Minibinder mutations against carbon monoxide dehydrogenase subunit G

The target is carbon monoxide dehydrogenase subunit G from Actinomycetes, possibly a single domain of it.

Target sequence: MVQVQRTISVQRPVPAVVHYLRDFAQTEHWDPGTLSCVRLDEGPVQVGSRWRNVSRFRGKETELIYELVRSEPERLVFVGKNKTATSTDDLSFSSSPDGGVITYRATIVFHGLAKLAGPFLKREFEKLGDAVVEAMPKALGDIPA

Starting binder, 66 residues: DIDLDADDEEALADIAELVIDAYEDGEDEDKDTIKKTIRIILRYFRKNGKFNSKLVQKLLEILESN

Predicted complex (target, then binder):
């Protein structure tokens, strides 16, 4: 199991930030590791909505199917799965005088043989977390307030 | 007990490359953890008849190093 947590300050109101981030397809803009993220169902985004996410990690493309499992005014939780891993992306939001603060907790559980990888992947996931800290405020700076 | 299919063989090869990279970095990696993981990987390759790859030869070289 690998866990990474980051705190991200943004200059946008929390409701606007949550509305933008509820659509997991936006990972194409705020997650440098994501190559594509395509919605799999129709209608408004709601709990149960799903996306096919393709990301690049260590030179290899990896696909996960993500589901929005919790959507509240100050909390979003996505769970992504494939054969080898389950990823939980848990985002908490709080208001600040100048906008908002995001606490982003990513937990990755590896299955089967992929469990052997865990001790060797923490540094790589920390680097991905650092990249998100840099990219997410920039992407959010482009949304309508 | 894990039965290997094509996806499992690819995953195991990816893990082996991670372990080799950790060894060659020479940084804070625990050499005992590296070697223990290599022995596990090699046991799966032996069970599945994968003894002659360049990857396996690199793993054996690391096991024999100090």

The target's site combines a largely nonpolar helical stretch (Leu113, Ala114, Leu116, Ala117, Pro119, Phe120, Leu121 and Arg123) with Lys60 on a strand and Arg58, Lys83 and Thr84 in loops. All structures and outcomes here are computed, so every verdict on binding is a prediction drawn from a modeled interface.

Each round mutates the parent, the best design so far. Residues named below with numbers under 50 belong to the binder, and the rest to the target.

Round 1. L12M and I15M change the binder's first helix, where Leu12 packs on the target's Leu113, and Ile15 on Leu116 and Ala117. The variant shows reduced predicted binding. It yields no reliable pose, so the new contacts are unknown. Flexible methionines may fit less firmly than branched side chains.

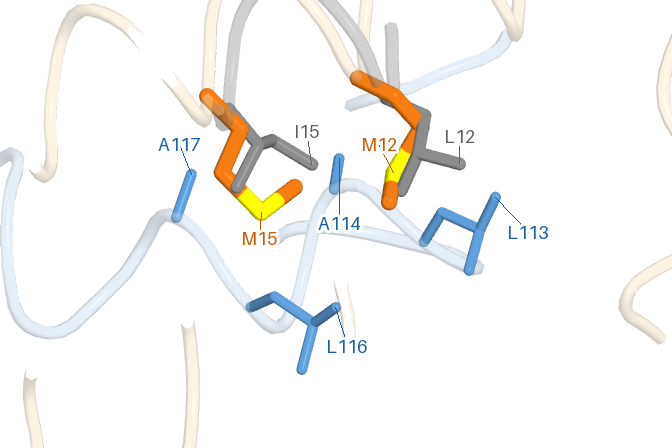
L12M and I15M near target Leu113, Ala114, Leu116 and Ala117, with old side chains gray, new ones orange and target residues blue. Here and below, any dashes link polar atoms that lie close in one sampled model; the text goes by what most predictions agree on, which may be fewer bonds.

Round 2. D5F replaces a loop aspartate that grazes Lys83, and L18F a first-helix leucine lying against Arg58, Ala117, Phe120 and Leu121. With both present, the binder's hold is predicted to loosen sharply. The pose is again uncertain, though a ring may be too bulky for the enclosed position 18.

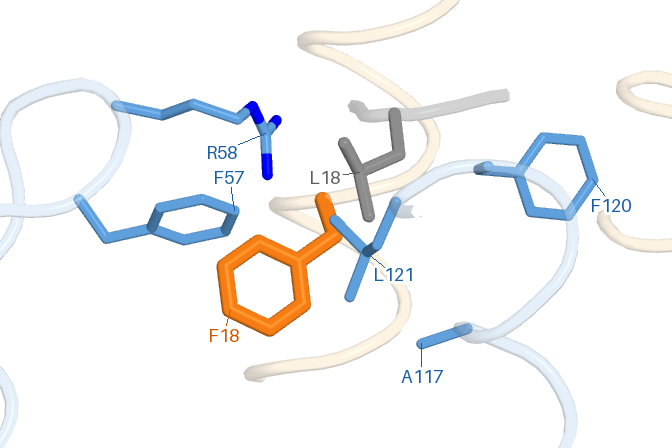
L18F with target Phe57, Arg58, Ala117, Phe120 and Leu121.

Round 3. E10D shortens a first-helix glutamate salt-bridged to Lys60, while T33S trims a second-helix threonine that just reaches Phe120. Once these are made, the modeled interaction is undermined. Neither new residue keeps a steady contact, although Ile15 gains one with Leu113. Aspartate probably falls short of the lysine.

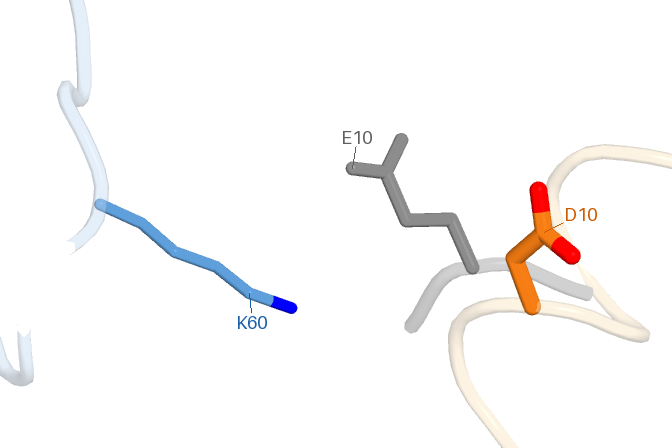
E10D with target Lys60.

Round 4. A11I and A22N sit in the first helix, where Ala11 has no lasting target contact and Ala22 rests on Phe120. The variant's predicted grip is tighter than before. Ile11 packs on Thr84, Leu113 and Ala114, and Asn22 stays against Phe120. Filling vacant space with isoleucine is a plausible reason, though neither mutation is tested alone. This becomes the parent.

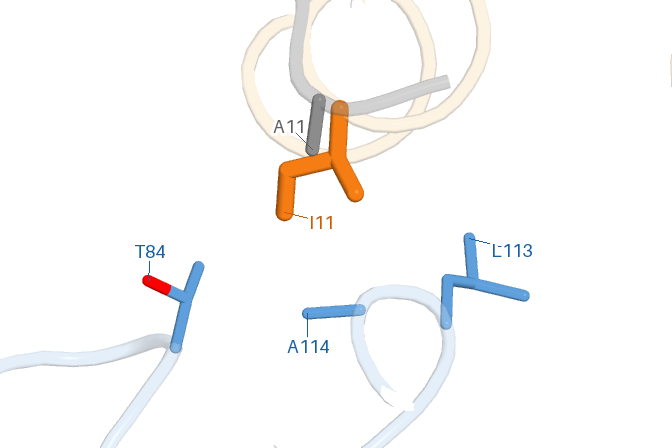
A11I with target Thr84, Leu113 and Ala114.

Round 5. D21E lengthens the first-helix acid paired with Arg58, and E29M replaces a loop glutamate with no steady partner. The variant shows essentially unchanged predicted binding. Glu21 keeps the salt bridge, suggesting either acid can serve. Met29 reaches Phe120 without evident net benefit, and the parent stays.

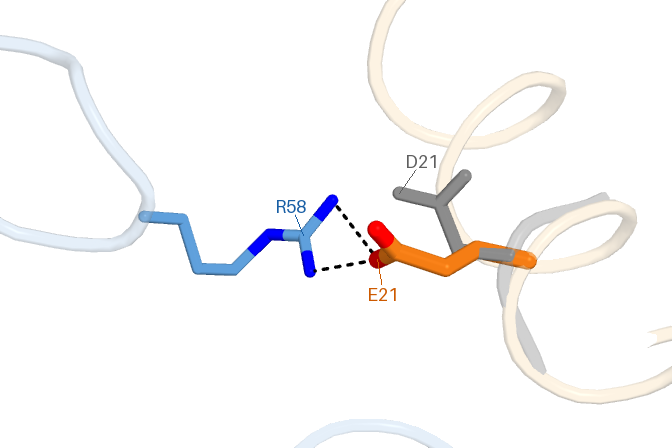
D21E with target Arg58.

Round 6. D5W replaces an aspartate that in this parent forms a salt bridge with Lys83, and T33L a threonine now packed on Pro119 and Phe120. With these mutations, the predicted hold stays about level. Trp5 only brushes Lys83, while Leu33 keeps the threonine's partners. Both positions may be tolerant, or their effects may cancel. Neither is kept.

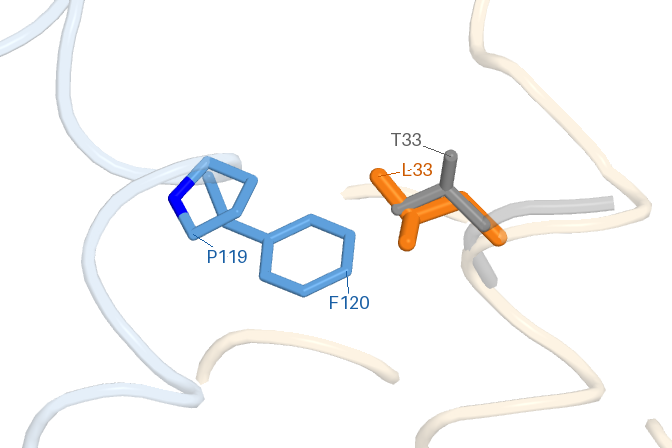
T33L with target Pro119 and Phe120.

Round 7. V19I in the first helix and I34M in the second alter residues that both lean on Phe120. Once they are made, the computed interaction is weakened. Both still touch the ring, but the binder's Asn22 loses its contact there. Changing them together may disturb the local packing.

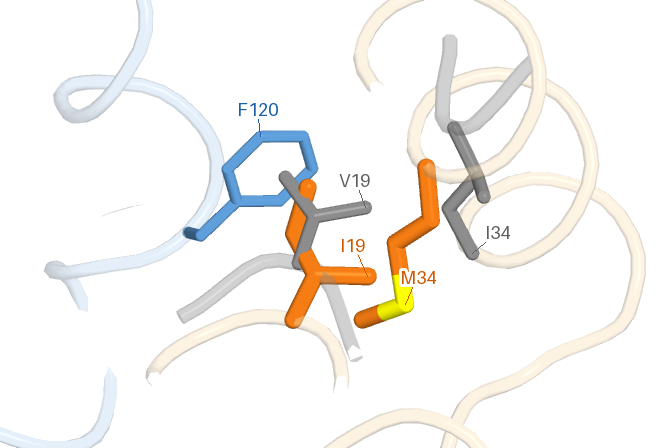
V19I and I34M with target Phe120.

Round 8. E17P replaces a glutamate that skims Arg58, and L18V shortens the leucine among Arg58, Ala117, Phe120 and Leu121. The predicted grip is far looser than before. Pro17 still skims Arg58, and Val18 no longer reaches Ala117. Proline lacks the backbone NH needed for helical hydrogen bonding, so a distorted helix may compound the thinner packing.

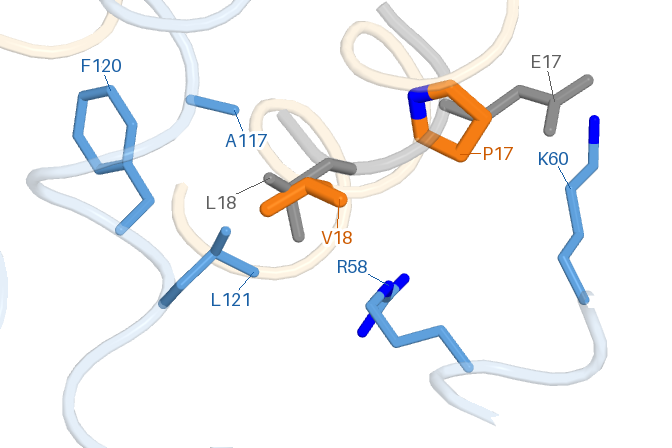
E17P and L18V with target Arg58, Lys60, Ala117, Phe120 and Leu121.

Round 9. D7V replaces the first-helix aspartate salt-bridged to Lys83, and L12I reshapes the leucine on Leu113. The variant shows reduced binding in the prediction. Ile12 still meets Leu113, but Val7 has no steady contact. Losing the charge pair is the likelier cause.

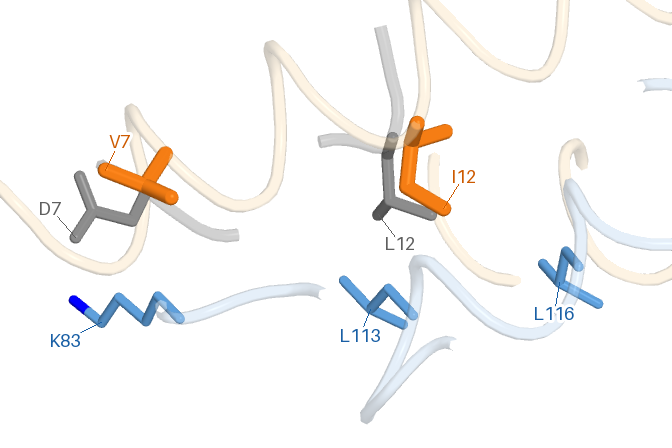
D7V and L12I with target Lys83, Leu113 and Leu116.

Round 10. E27W replaces a loop glutamate paired with Arg123, and I40V shortens a second-helix residue lying on Leu116. With both in place, the hold is expected to loosen. Trp27 packs on Arg123 and Val40 remains on Leu116. The ring may fit awkwardly, or the smaller valine may cover the leucine less well.

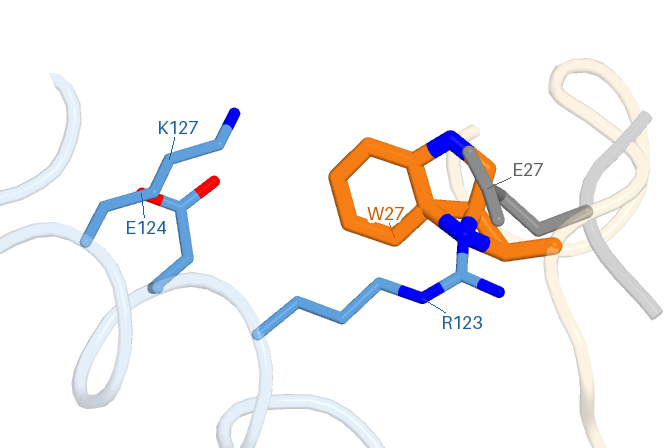
E27W with target Arg123, Glu124 and Lys127.

Round 11. D7I replaces the partner of Lys83, and D8G removes a first-helix side chain resting on Leu113. Once these are made, the modeled interaction is undermined. Ile7 finds no lasting contact and Gly8 hardly reaches Leu113. Both losses may matter, and glycine also tends to destabilize helices.

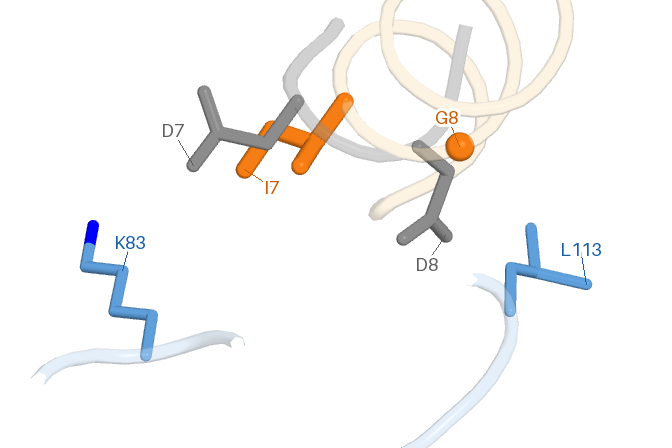
D7I and D8G with target Lys83 and Leu113.

Round 12. D8M replaces the aspartate on Leu113, and E29F the loop glutamate that lacks a steady contact. The computed grip is looser than before. Met8 packs on Leu113 and Phe29 on Phe120, so the contacts do not explain the decline.

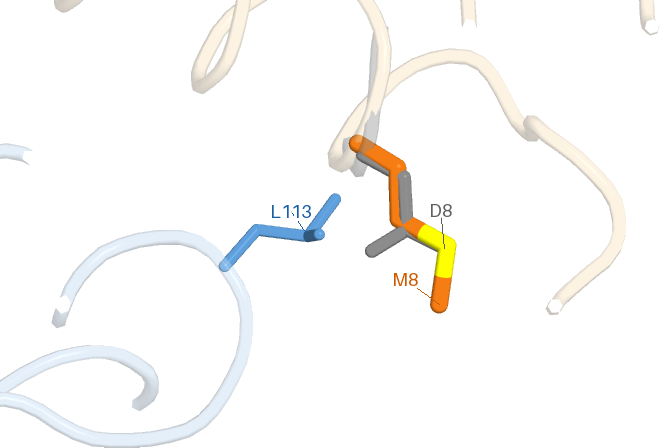
D8M with target Leu113.

Round 13. V19I enlarges the valine on Phe120, and E27V replaces the glutamate salt-bridged to Arg123. The variant shows improved predicted binding. Ile19 stays on Phe120 and Val27 packs on Arg123. Nearby, the binder's Asn22 trades packing on Phe120 for a hydrogen bond to Arg123, Asp25 meets Arg123, and Glu29 meets Phe120, while Leu18 loses Ala117. This rearrangement may more than repay the lost salt bridge. Since V19I also appears in round 7, its value seems to depend on context. Both mutations enter the parent.

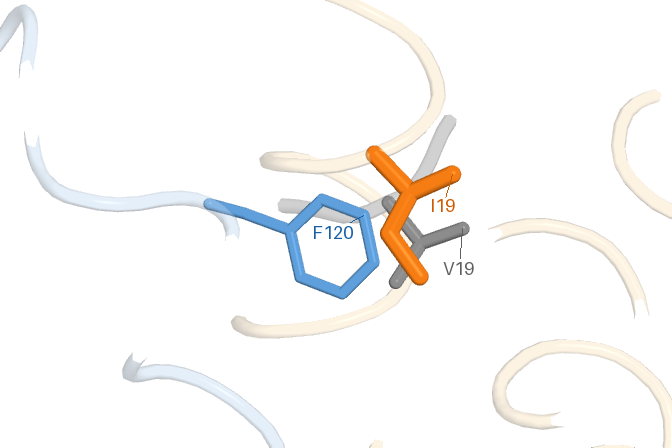
V19I with target Phe120.

Round 14. I15T puts a smaller, more polar residue where isoleucine meets Leu116 and Ala117, and I34M replaces an isoleucine that now only grazes Phe120. With these present, the hold is predicted to tighten. Thr15 keeps both partners, Met34 packs on Phe120, and the binder's Thr37 gains Leu116. The smaller residue may let the second helix settle closer. I34M's different showing in round 7 again points to context. Both mutations are carried forward.

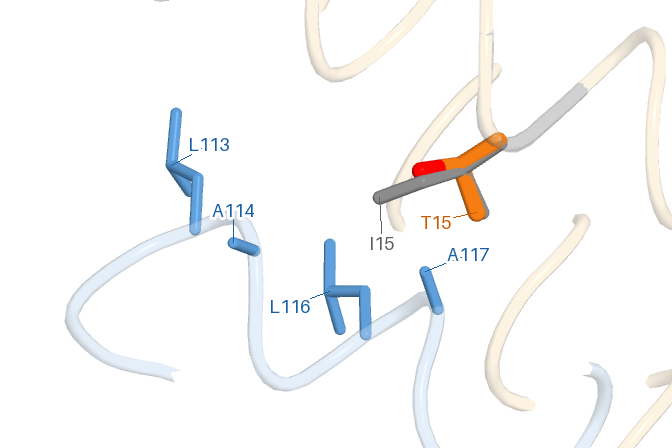
I15T with target Leu113, Ala114, Leu116 and Ala117.

Round 15. D7V again replaces the acid paired with Lys83, and I11F enlarges the isoleucine on Thr84, Leu113 and Ala114. Once these are made, the predicted interaction is weakened. Val7 makes no steady contact, Phe11 exchanges Thr84 for Ala117, and Leu12 comes off Leu113. The ring may displace its neighbor, adding to the cost of the missing salt bridge.

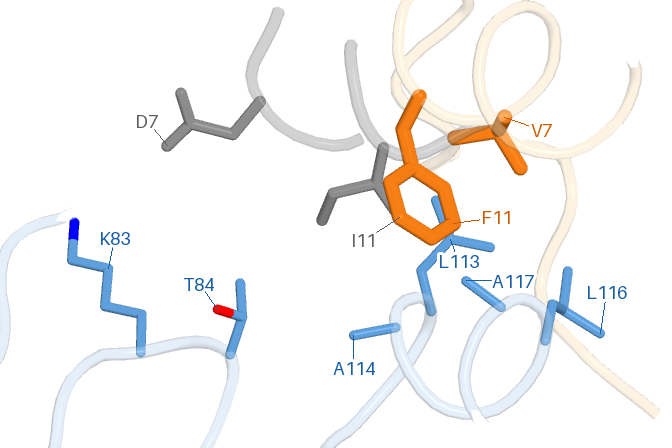
D7V and I11F with target Lys83, Thr84, Leu113, Ala114, Leu116 and Ala117.

Round 16. I11V shortens that same isoleucine, and N22A replaces an asparagine hydrogen-bonded to Arg123 and the backbone of Phe120. The modeled grip is looser than the parent's. Val11 misses Thr84, Ala22 has no lasting contact, and Leu18, Glu29 and Met34 all leave Phe120. The asparagine may help hold this end of the interface together, although the valine could share the blame.

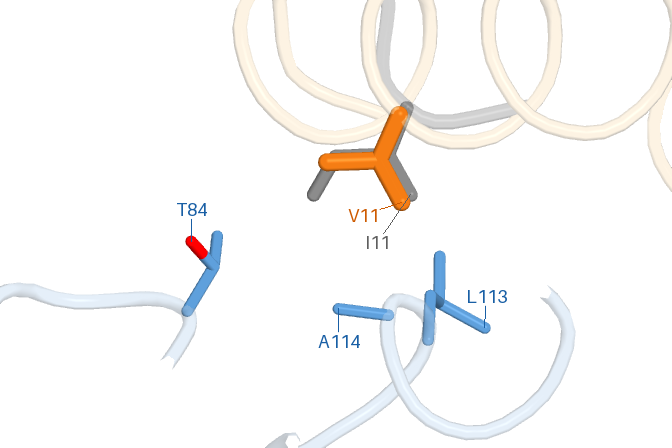
I11V with target Thr84, Leu113 and Ala114.

Round 17. D7E lengthens the acid paired with Lys83, and L12E puts a charge where leucine meets Leu113. The variant shows greatly reduced predicted binding. Glu7 keeps the salt bridge and packs on Lys83, Glu12 lies on Leu113, and Glu10 loses its bridge to Lys60. Stripping water from a carboxylate against a leucine is the probable penalty.

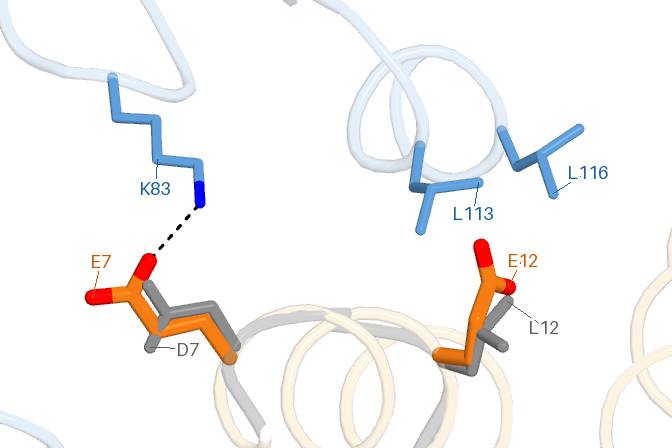
D7E and L12E with target Lys83, Leu113 and Leu116.

Round 18. E10R reverses the charge paired with Lys60, and I19E replaces the isoleucine on Phe120 with an acid. With both present, the hold is expected to loosen markedly. Arg10 has no steady contact, Glu19 sits on Phe120, and the binder's Glu17 picks up a salt bridge to Lys60. That substitute apparently cannot offset like charges near the lysine and a carboxylate against the ring.

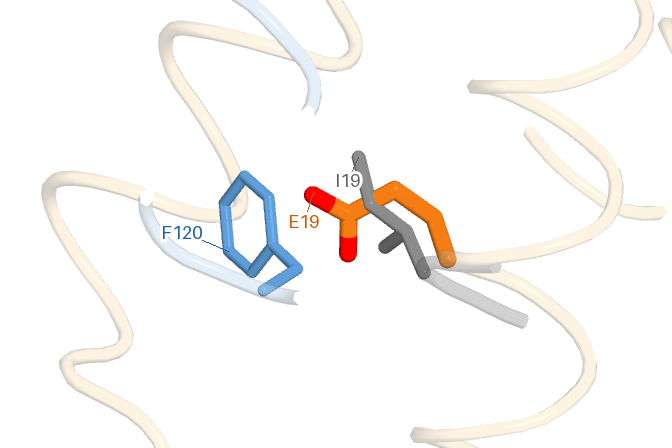
I19E with target Phe120.

Round 19. L18W enlarges the leucine, which in this parent touches Arg58, Ala117, Phe120 and Leu121, and M34V shortens the methionine on Phe120. Once these are made, the computed interaction is severely undermined. Val34 still touches Phe120, but Trp18 loses it while keeping the other partners. As in round 2, an aromatic ring seems too large here.

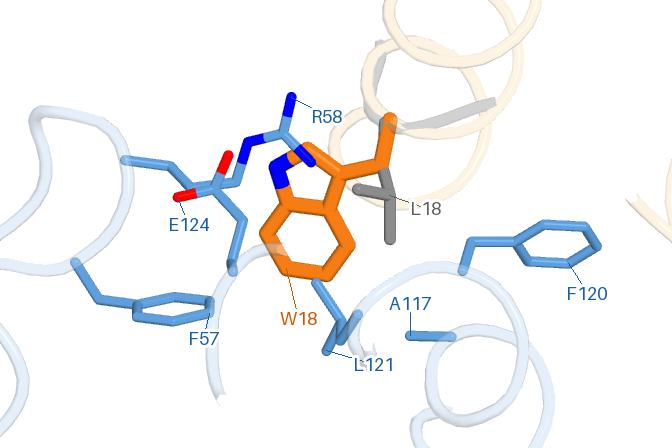
L18W with target Phe57, Arg58, Ala117, Phe120, Leu121 and Glu124.

The best design comes from round 14 and carries A11I, I15T, V19I, A22N, E27V and I34M. Its modeled interface is confident, and it is predicted to bind far better than the start.

Final binder: DIDLDADDEEILADTAELIIDNYEDGVDEDKDTMKKTIRIILRYFRKNGKFNSKLVQKLLEILESN

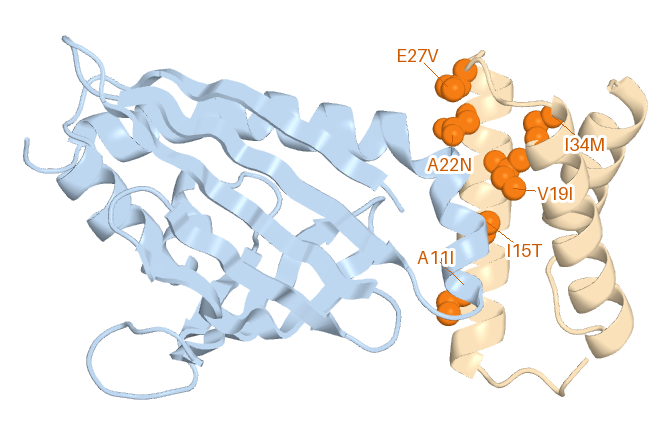
The final complex, with the target pale blue, the binder pale orange and side chains that differ from the start shown as orange spheres.

The predictions favor a closely fitted, mostly nonpolar center, though paired mutations leave individual preferences inferred. On the binder, that means Ile11 and Leu12 against the target's Leu113, a compact Thr15 at Leu116 and Ala117, and Leu18, Ile19 and Met34 around Phe120. Thr37, Ile40 and Tyr44 add cover from the second helix.

At the rim, the predictions favor acids at binder positions 7, 10, 14 and 21 facing the target's Lys83, Lys60 and Arg58, with glutamate's reach at 10. At Arg123, they favor hydrogen bonding from Asn22, a salt bridge from Asp25 and packing from Val27.

They disfavor aromatic rings at 11 and 18, valine at either, acids at 12 and 19, loss of the acid at 7 or 10, and glycine or proline within the first helix. Added nonpolar contacts at position 29 bring no evident predicted gain.